# Designing a minibinder against a Microvirgula DUF5666 protein

How does a small helical protein grip a surface where charged and nonpolar side chains lie side by side? Burying nonpolar groups is favorable, but covering a charge costs it its water, usually a poor trade without a partner. Our target, a DUF5666 domain-containing protein from Microvirgula, poses this problem on a face built mainly of strands.

Target sequence: MLLIAALAGGLALPAQALPPPQAGQLLNVGADAVVAVRLDAVRRDGPSWTIWATVDEVFRAPLRRGDVIQISGFGGDRAPQVGARLVVALERRGAWWSLPSQDQAFPDSPALRAALRRG

Starting binder, 66 residues: MSIEEVLDVVEEIAKEYFKDDPEKAAELFNLVMKYFLKILKETGDEKNADKILAEALKKGIEEVEA

In silico complex, binder last:
Amino acid sequence: MLLIAALAGGLALPAQALPPPQAGQLLNVGADAVVAVRLDAVRRDGPSWTIWATVDEVFRAPLRRGDVIQISGFGGDRAPQVGARLVVALERRGAWWSLPSQDQAFPDSPALRAALRRG
Amino acid sequence: MSIEEVLDVVEEIAKEYFKDDPEKAAELFNLVMKYFLKILKETGDEKNADKILAEALKKGIEEVEA
């Protein structure tokens, strides 16, 4: 109730009333899949990392919870952590998936998942 | 047997199986790892990693050659 009064006072409260901006980034890139995953294994693949991960939740794709998928294209000097939970937007590459940009992988959070379920 | 050891073994097997076809070797490697992890999660049977790997290899070969 008082949040409306705060807006009427000219002060915007965008963080409380708005979905996380990461949800829009994930949904608007035209990805073949948007999923929450938990990392099971990681292997160095030249300049990048390839991971195998279990799907925890599906927001877009013909995938199911419990599926194990391979994702290539993780960047950075440090290996992604086994057990890490991420939300990712992926491109399909035949029998596996790729991460086109590091801007399409974010830490899992309840707020992010909730926003993705709505949209 | 650690996951890193499994990755190394599967890579070696896939490269030998498709010596002259790196794309097929990569495909087989990826399918075997997918099935290995799936079976491991379904069974919880970490003590029998060699049996799980044998089953995963069978499934990966069947799929890559279908």

Nothing here is measured in a lab: structures are predicted, and each effect is called from a computed assessment of the interface.

On the starting binder's first helix, L7 rests against target R43 and W52, while D8 and E11 form salt bridges with R43. On its second helix, F29, M33 and L37 also meet W52, N30 hydrogen-bonds to target Q70, and K41 lies against target T54, near the like-charged R38.

Mutations are always in the binder. Each variant is made from, and compared with, the template, meaning the best design so far.

## 1. F29Y

Computed against the template, F29Y is negative for binding. F29, on helix 2, lies against target W52. Tyrosine adds only a hydroxyl, which may be hard to accommodate, but the variant's pose is too uncertain to tell. The template stays.

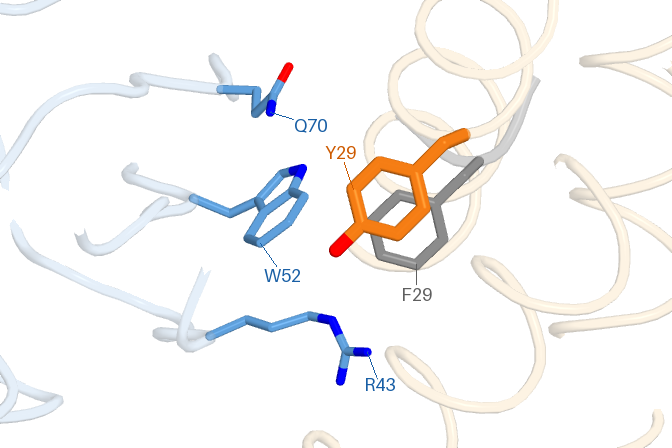
F29Y beside target R43, W52 and Q70, with the old side chain gray, the new one orange and target residues blue. In every panel, a dashed line is a polar contact in that particular model; the text goes by what most predictions agree on, which may be fewer bonds.

## 2. A54E

A54E yields a predicted binder about equivalent to the template. A54, on helix 3, has no lasting contact with the target, and the glutamate variant cannot be placed reliably. We keep alanine.

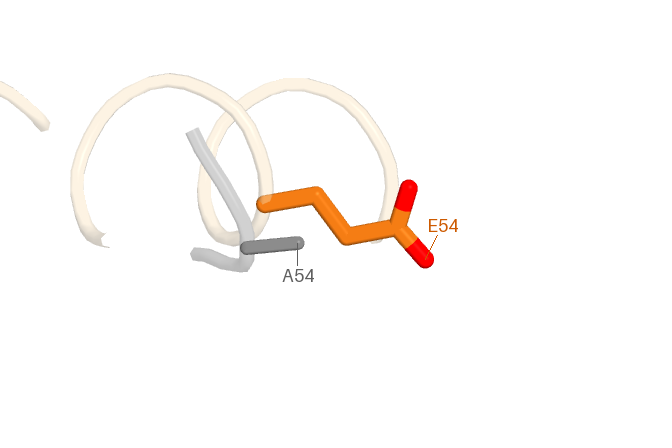
A54E, with no target residue close enough to draw.

## 3. N30V and L37F

The N30V/L37F variant's predicted binding is judged far better. Both positions lie on helix 2. N30 gives up its hydrogen bond to target Q70, but valine still touches Q70 and also reaches A95 and W96. F37 retains leucine's contacts with target D40, W52 and V68 and adds A41. Elsewhere, binder E27 meets target A95 and binder K41 hydrogen-bonds to target T54, while binder M33 eases away from W52.

Broader nonpolar coverage plausibly outweighs the lost hydrogen bond, though we cannot divide the credit between the mutations. This variant becomes the template.

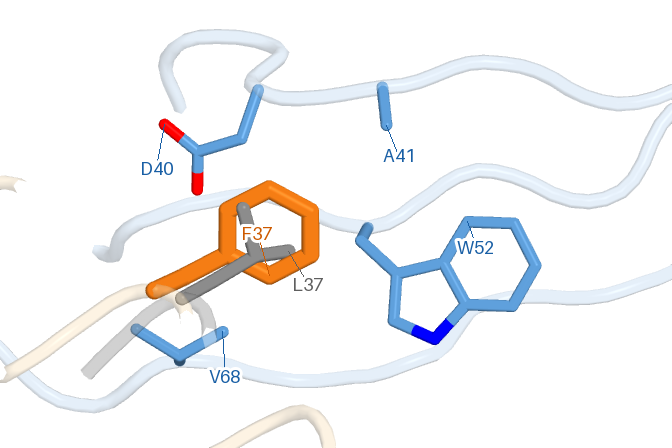
L37F with target D40, A41, W52 and V68.

## 4. E11D and M33F

In the E11D/M33F variant, the modelled interaction is greatly weakened. In the template, E11 pairs with target R43 and M33 only grazes W52. Aspartate shortens the acid's reach, and a rigid ring may crowd a space that flexible methionine tolerates. With no dependable pose, neither idea can be checked, and both mutations are dropped.

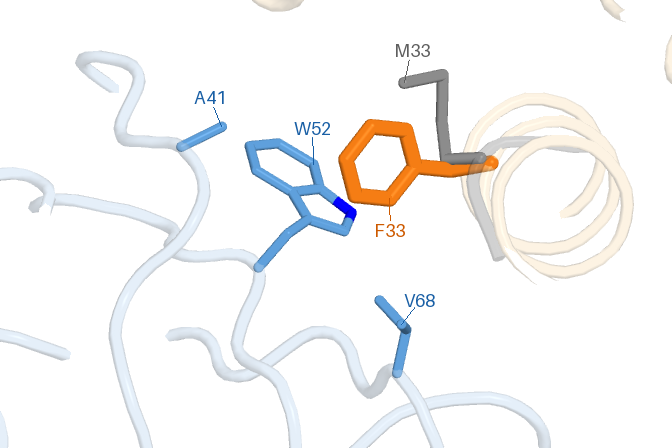
M33F with target A41, W52 and V68.

## 5. F37H and K38L

The F37H/K38L variant's affinity is estimated to be lower than the template's. H37 holds none of phenylalanine's four contacts, and L38 loses lysine's light touch on target V68. The binder shifts: its I3, E4 and E23 find target D40, R43 and W96 respectively, but it loses its contacts with A95 and the salt bridge from its K41 to D40.

Smaller, more polar histidine may be a poor match for W52 and V68, although K38L could contribute. Neither is retained.

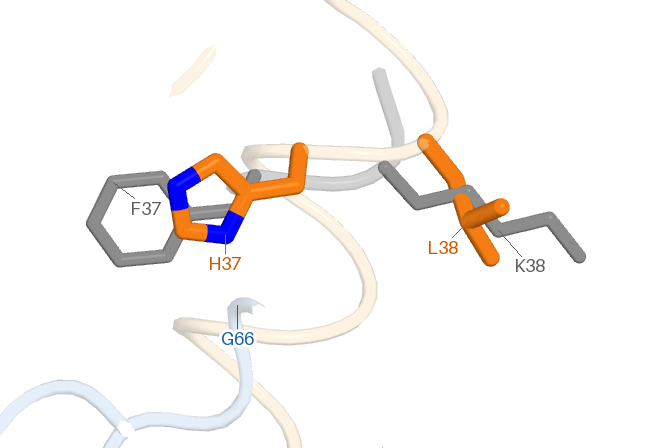
F37H and K38L near target G66, with the old binder laid onto the new pose.

## 6. E11D

Taken alone, E11D computes as negative for binding. The salt bridge to target R43 survives, and binder L7 even gains a backbone hydrogen bond to R43, so the contacts do not explain the decline. The shorter acid may pair with poorer geometry. E11 stays, and the steeper fall in variant 4 suggests that M33F adds a cost of its own there.

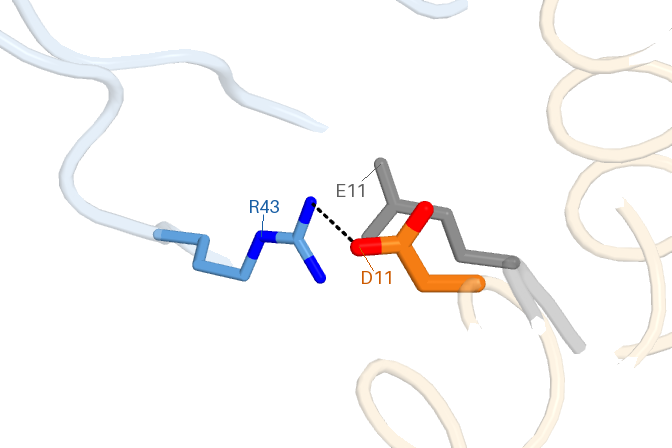
E11D with target R43.

## 7. L31F

L31F is expected to yield a much looser binder. L31, on helix 2, makes no persistent target contact, and the variant has no trustworthy pose. The larger ring might disturb the binder's own packing, but that is conjecture. Leucine remains.

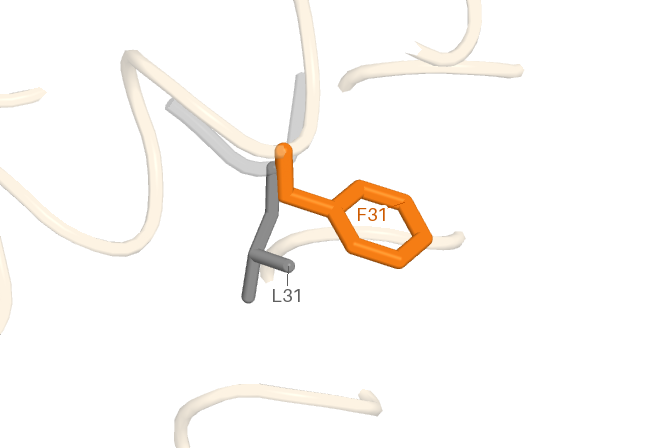
L31F laid onto the earlier design's pose, with no target residue close enough to draw.

## 8. L7I and F18Y

The L7I/F18Y variant is judged better in predicted binding. I7 lies against target R43 and W52, just as leucine does, and loop position 18 stays off the target with either ring. Isoleucine's branching may fit more snugly, or tyrosine may help the binder's fold, but the contacts distinguish neither. Both enter the template.

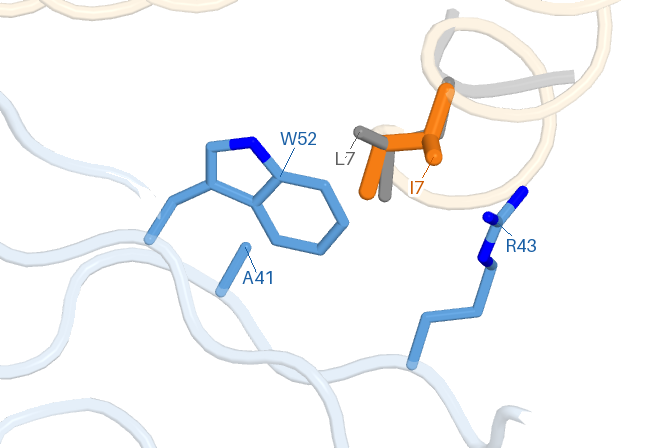
L7I with target A41, R43 and W52.

## 9. I7V and F29N

With I7V and F29N, the computed interaction is much weaker. V7 still touches target R43 but no longer W52, and N29 also leaves W52, merely brushing Q70. Binder A26 gains contact with target W96, while binder K41 loses its packing against T54. Removing two nonpolar contacts from one tryptophan is a likely cause, and the template is unchanged.

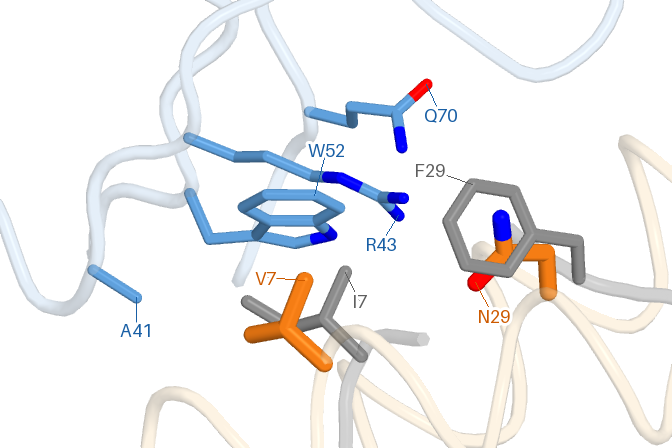
I7V and F29N with target A41, R43, W52 and Q70.

## 10. I7W and F29E

The I7W/F29E variant's estimated affinity is far below the template's. W7 spreads across target A41, V42, R43, T50 and W52. E29 loses W52 and only skims R43, forming no salt bridge. Binder V30 picks up W52, while F37 loses target A41.

More contacts at position 7 do not rescue this pair, though we cannot say how tryptophan would fare alone. Both are discarded.

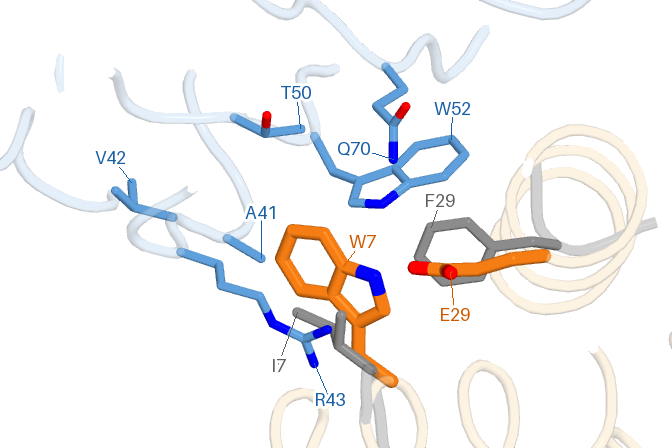
I7W and F29E with target A41, V42, R43, T50, W52 and Q70.

## 11. V10A

Set against the template, V10A is computed to be positive for binding. Neither residue at this helix 1 position steadily touches the target, so the effect is presumably indirect. Alanine favors helices more than valine does, and might help settle the segment carrying I7, D8 and E11. A10 joins the template.

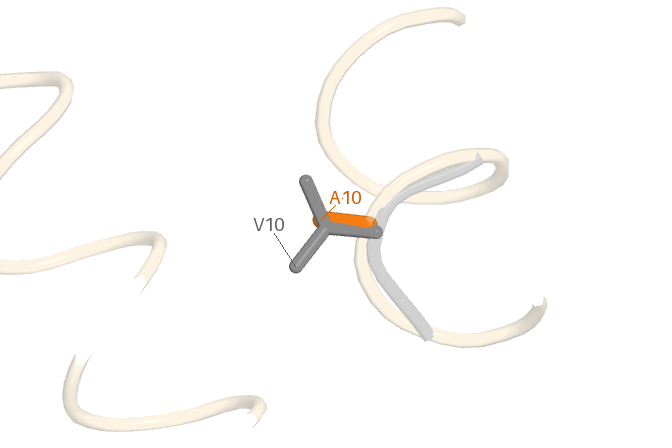
V10A, with no target residue close enough to draw.

## 12. E12K

E12K gives a binder predicted to match the template roughly. Position 12, on helix 1, engages the target with neither charge, which probably explains why a reversal matters so little right beside E11. We keep glutamate.

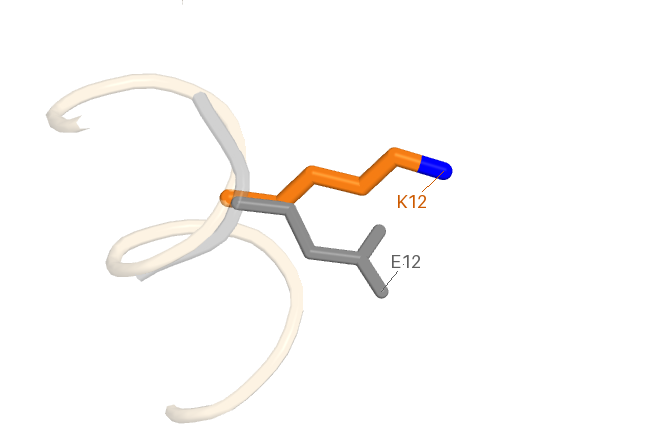
E12K, with no target residue close enough to draw.

## 13. E4M

The E4M variant's modelled binding is judged about equivalent. E4, early in helix 1, has no stable target contact, and methionine just brushes target A41, V42 and R43. Such glancing contact probably buries too little surface to matter. E4 stays.

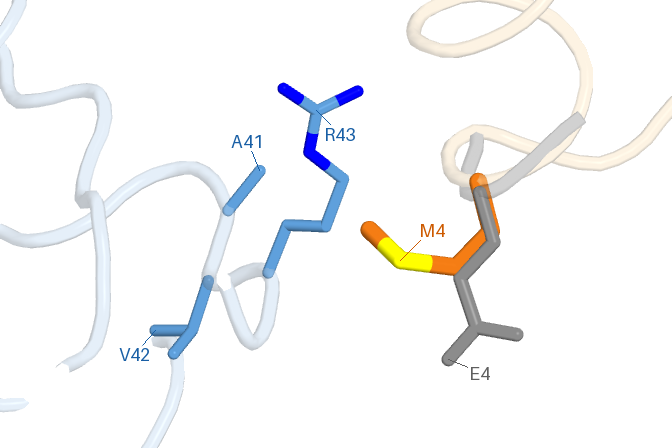
E4M with target A41, V42 and R43.

## 14. F29L and K34R

In the F29L/K34R variant, the predicted interaction is sharply weakened. L29 loses the contact with target W52, while R34 grazes V68 much as lysine does. The visible change is at position 29, suggesting that nonpolar character alone is insufficient there, although K34R is not tested separately. Neither carries forward.

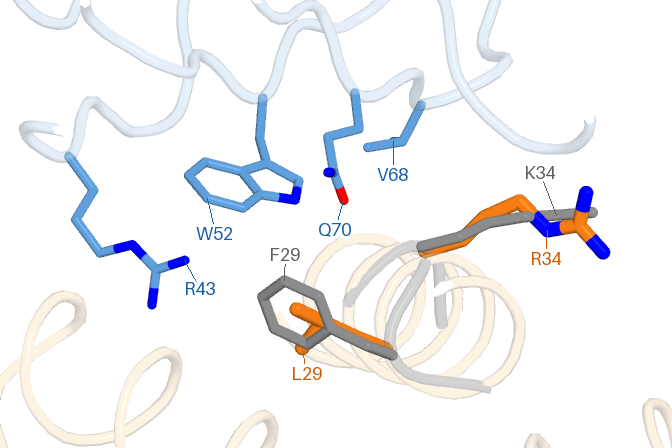
F29L and K34R with target R43, W52, V68 and Q70.

## 15. F29D

The F29D variant's affinity is estimated to be much lower. Aspartate gives up target W52 and finds no other steady partner. This single mutation isolates position 29. Together with the tyrosine, asparagine, glutamate and leucine variants, it suggests a need for phenylalanine's particular shape and wholly nonpolar ring. F29 stays.

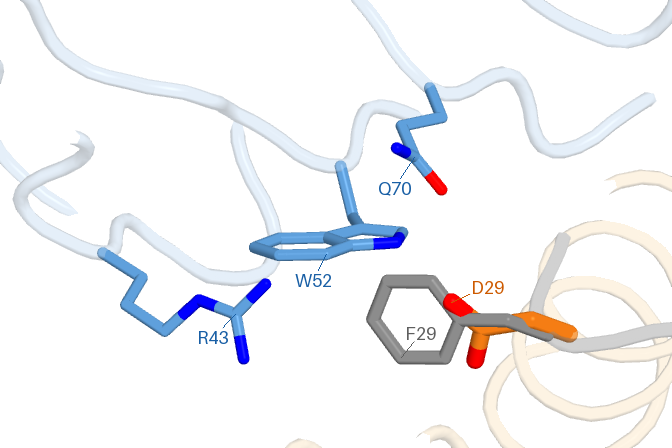
F29D with target R43, W52 and Q70.

## 16. A26N

A26N computes as negative for binding. Both side chains at this helix 2 position make only faint contact with target W96, so the contacts offer no explanation. Asparagine's lower helix propensity is one possibility. Alanine is kept.

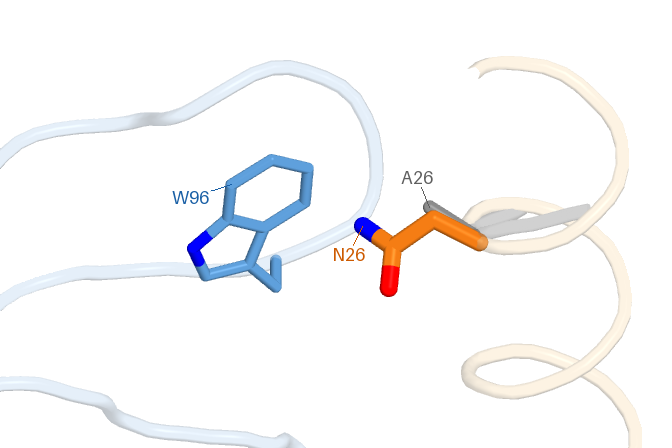
A26N with target W96.

## 17. A54E

A54E, applied to the current template, again yields a binder predicted to be about equivalent. Neither alanine nor glutamate holds a target contact, consistent with this helix 3 position lying outside the interface. The mutation is not adopted.

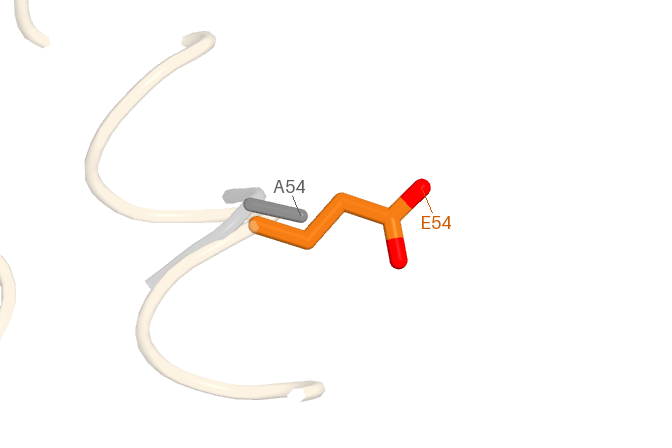
A54E in the current template, with no target residue close enough to draw.

## The resulting design

The best design is variant 11, carrying L7I, V10A, F18Y, N30V and L37F. It is predicted to bind far better than the starting binder, and its interface is modelled with confidence.

Final sequence: MSIEEVIDVAEEIAKEYYKDDPEKAAELFVLVMKYFFKILKETGDEKNADKILAEALKKGIEEVEA

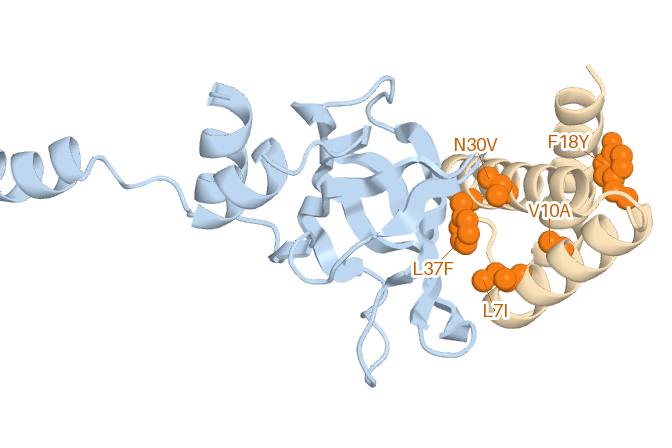
The final complex, target pale blue and binder pale orange, with side chains that differ from the start shown as orange spheres.

## What this target wants

The predictions favor a nonpolar cluster around target W52, supplied by binder I7, F29, M33 and F37. Phenylalanine at 29 has the strongest support, since every variant replacing it fares worse. The favored design extends this cluster with F37 over target D40, A41 and V68, and V30 against target A95 and W96. The evidence for I7, V30 and F37 comes from paired mutations.

Charged partners border the cluster. Binder D8 and E11 pair with target R43, with glutamate preferred to aspartate at 11, and binder K41 pairs with target D40 while hydrogen-bonding to T54. Alanine is favored over valine at binder position 10 and over asparagine at 26.

The predictions argue against phenylalanine at 31 and, less directly, phenylalanine at 33 or histidine at 37. The changes tried at 4, 12 and 54 make little difference. Above all, avoid removing the binder's nonpolar cover from W52.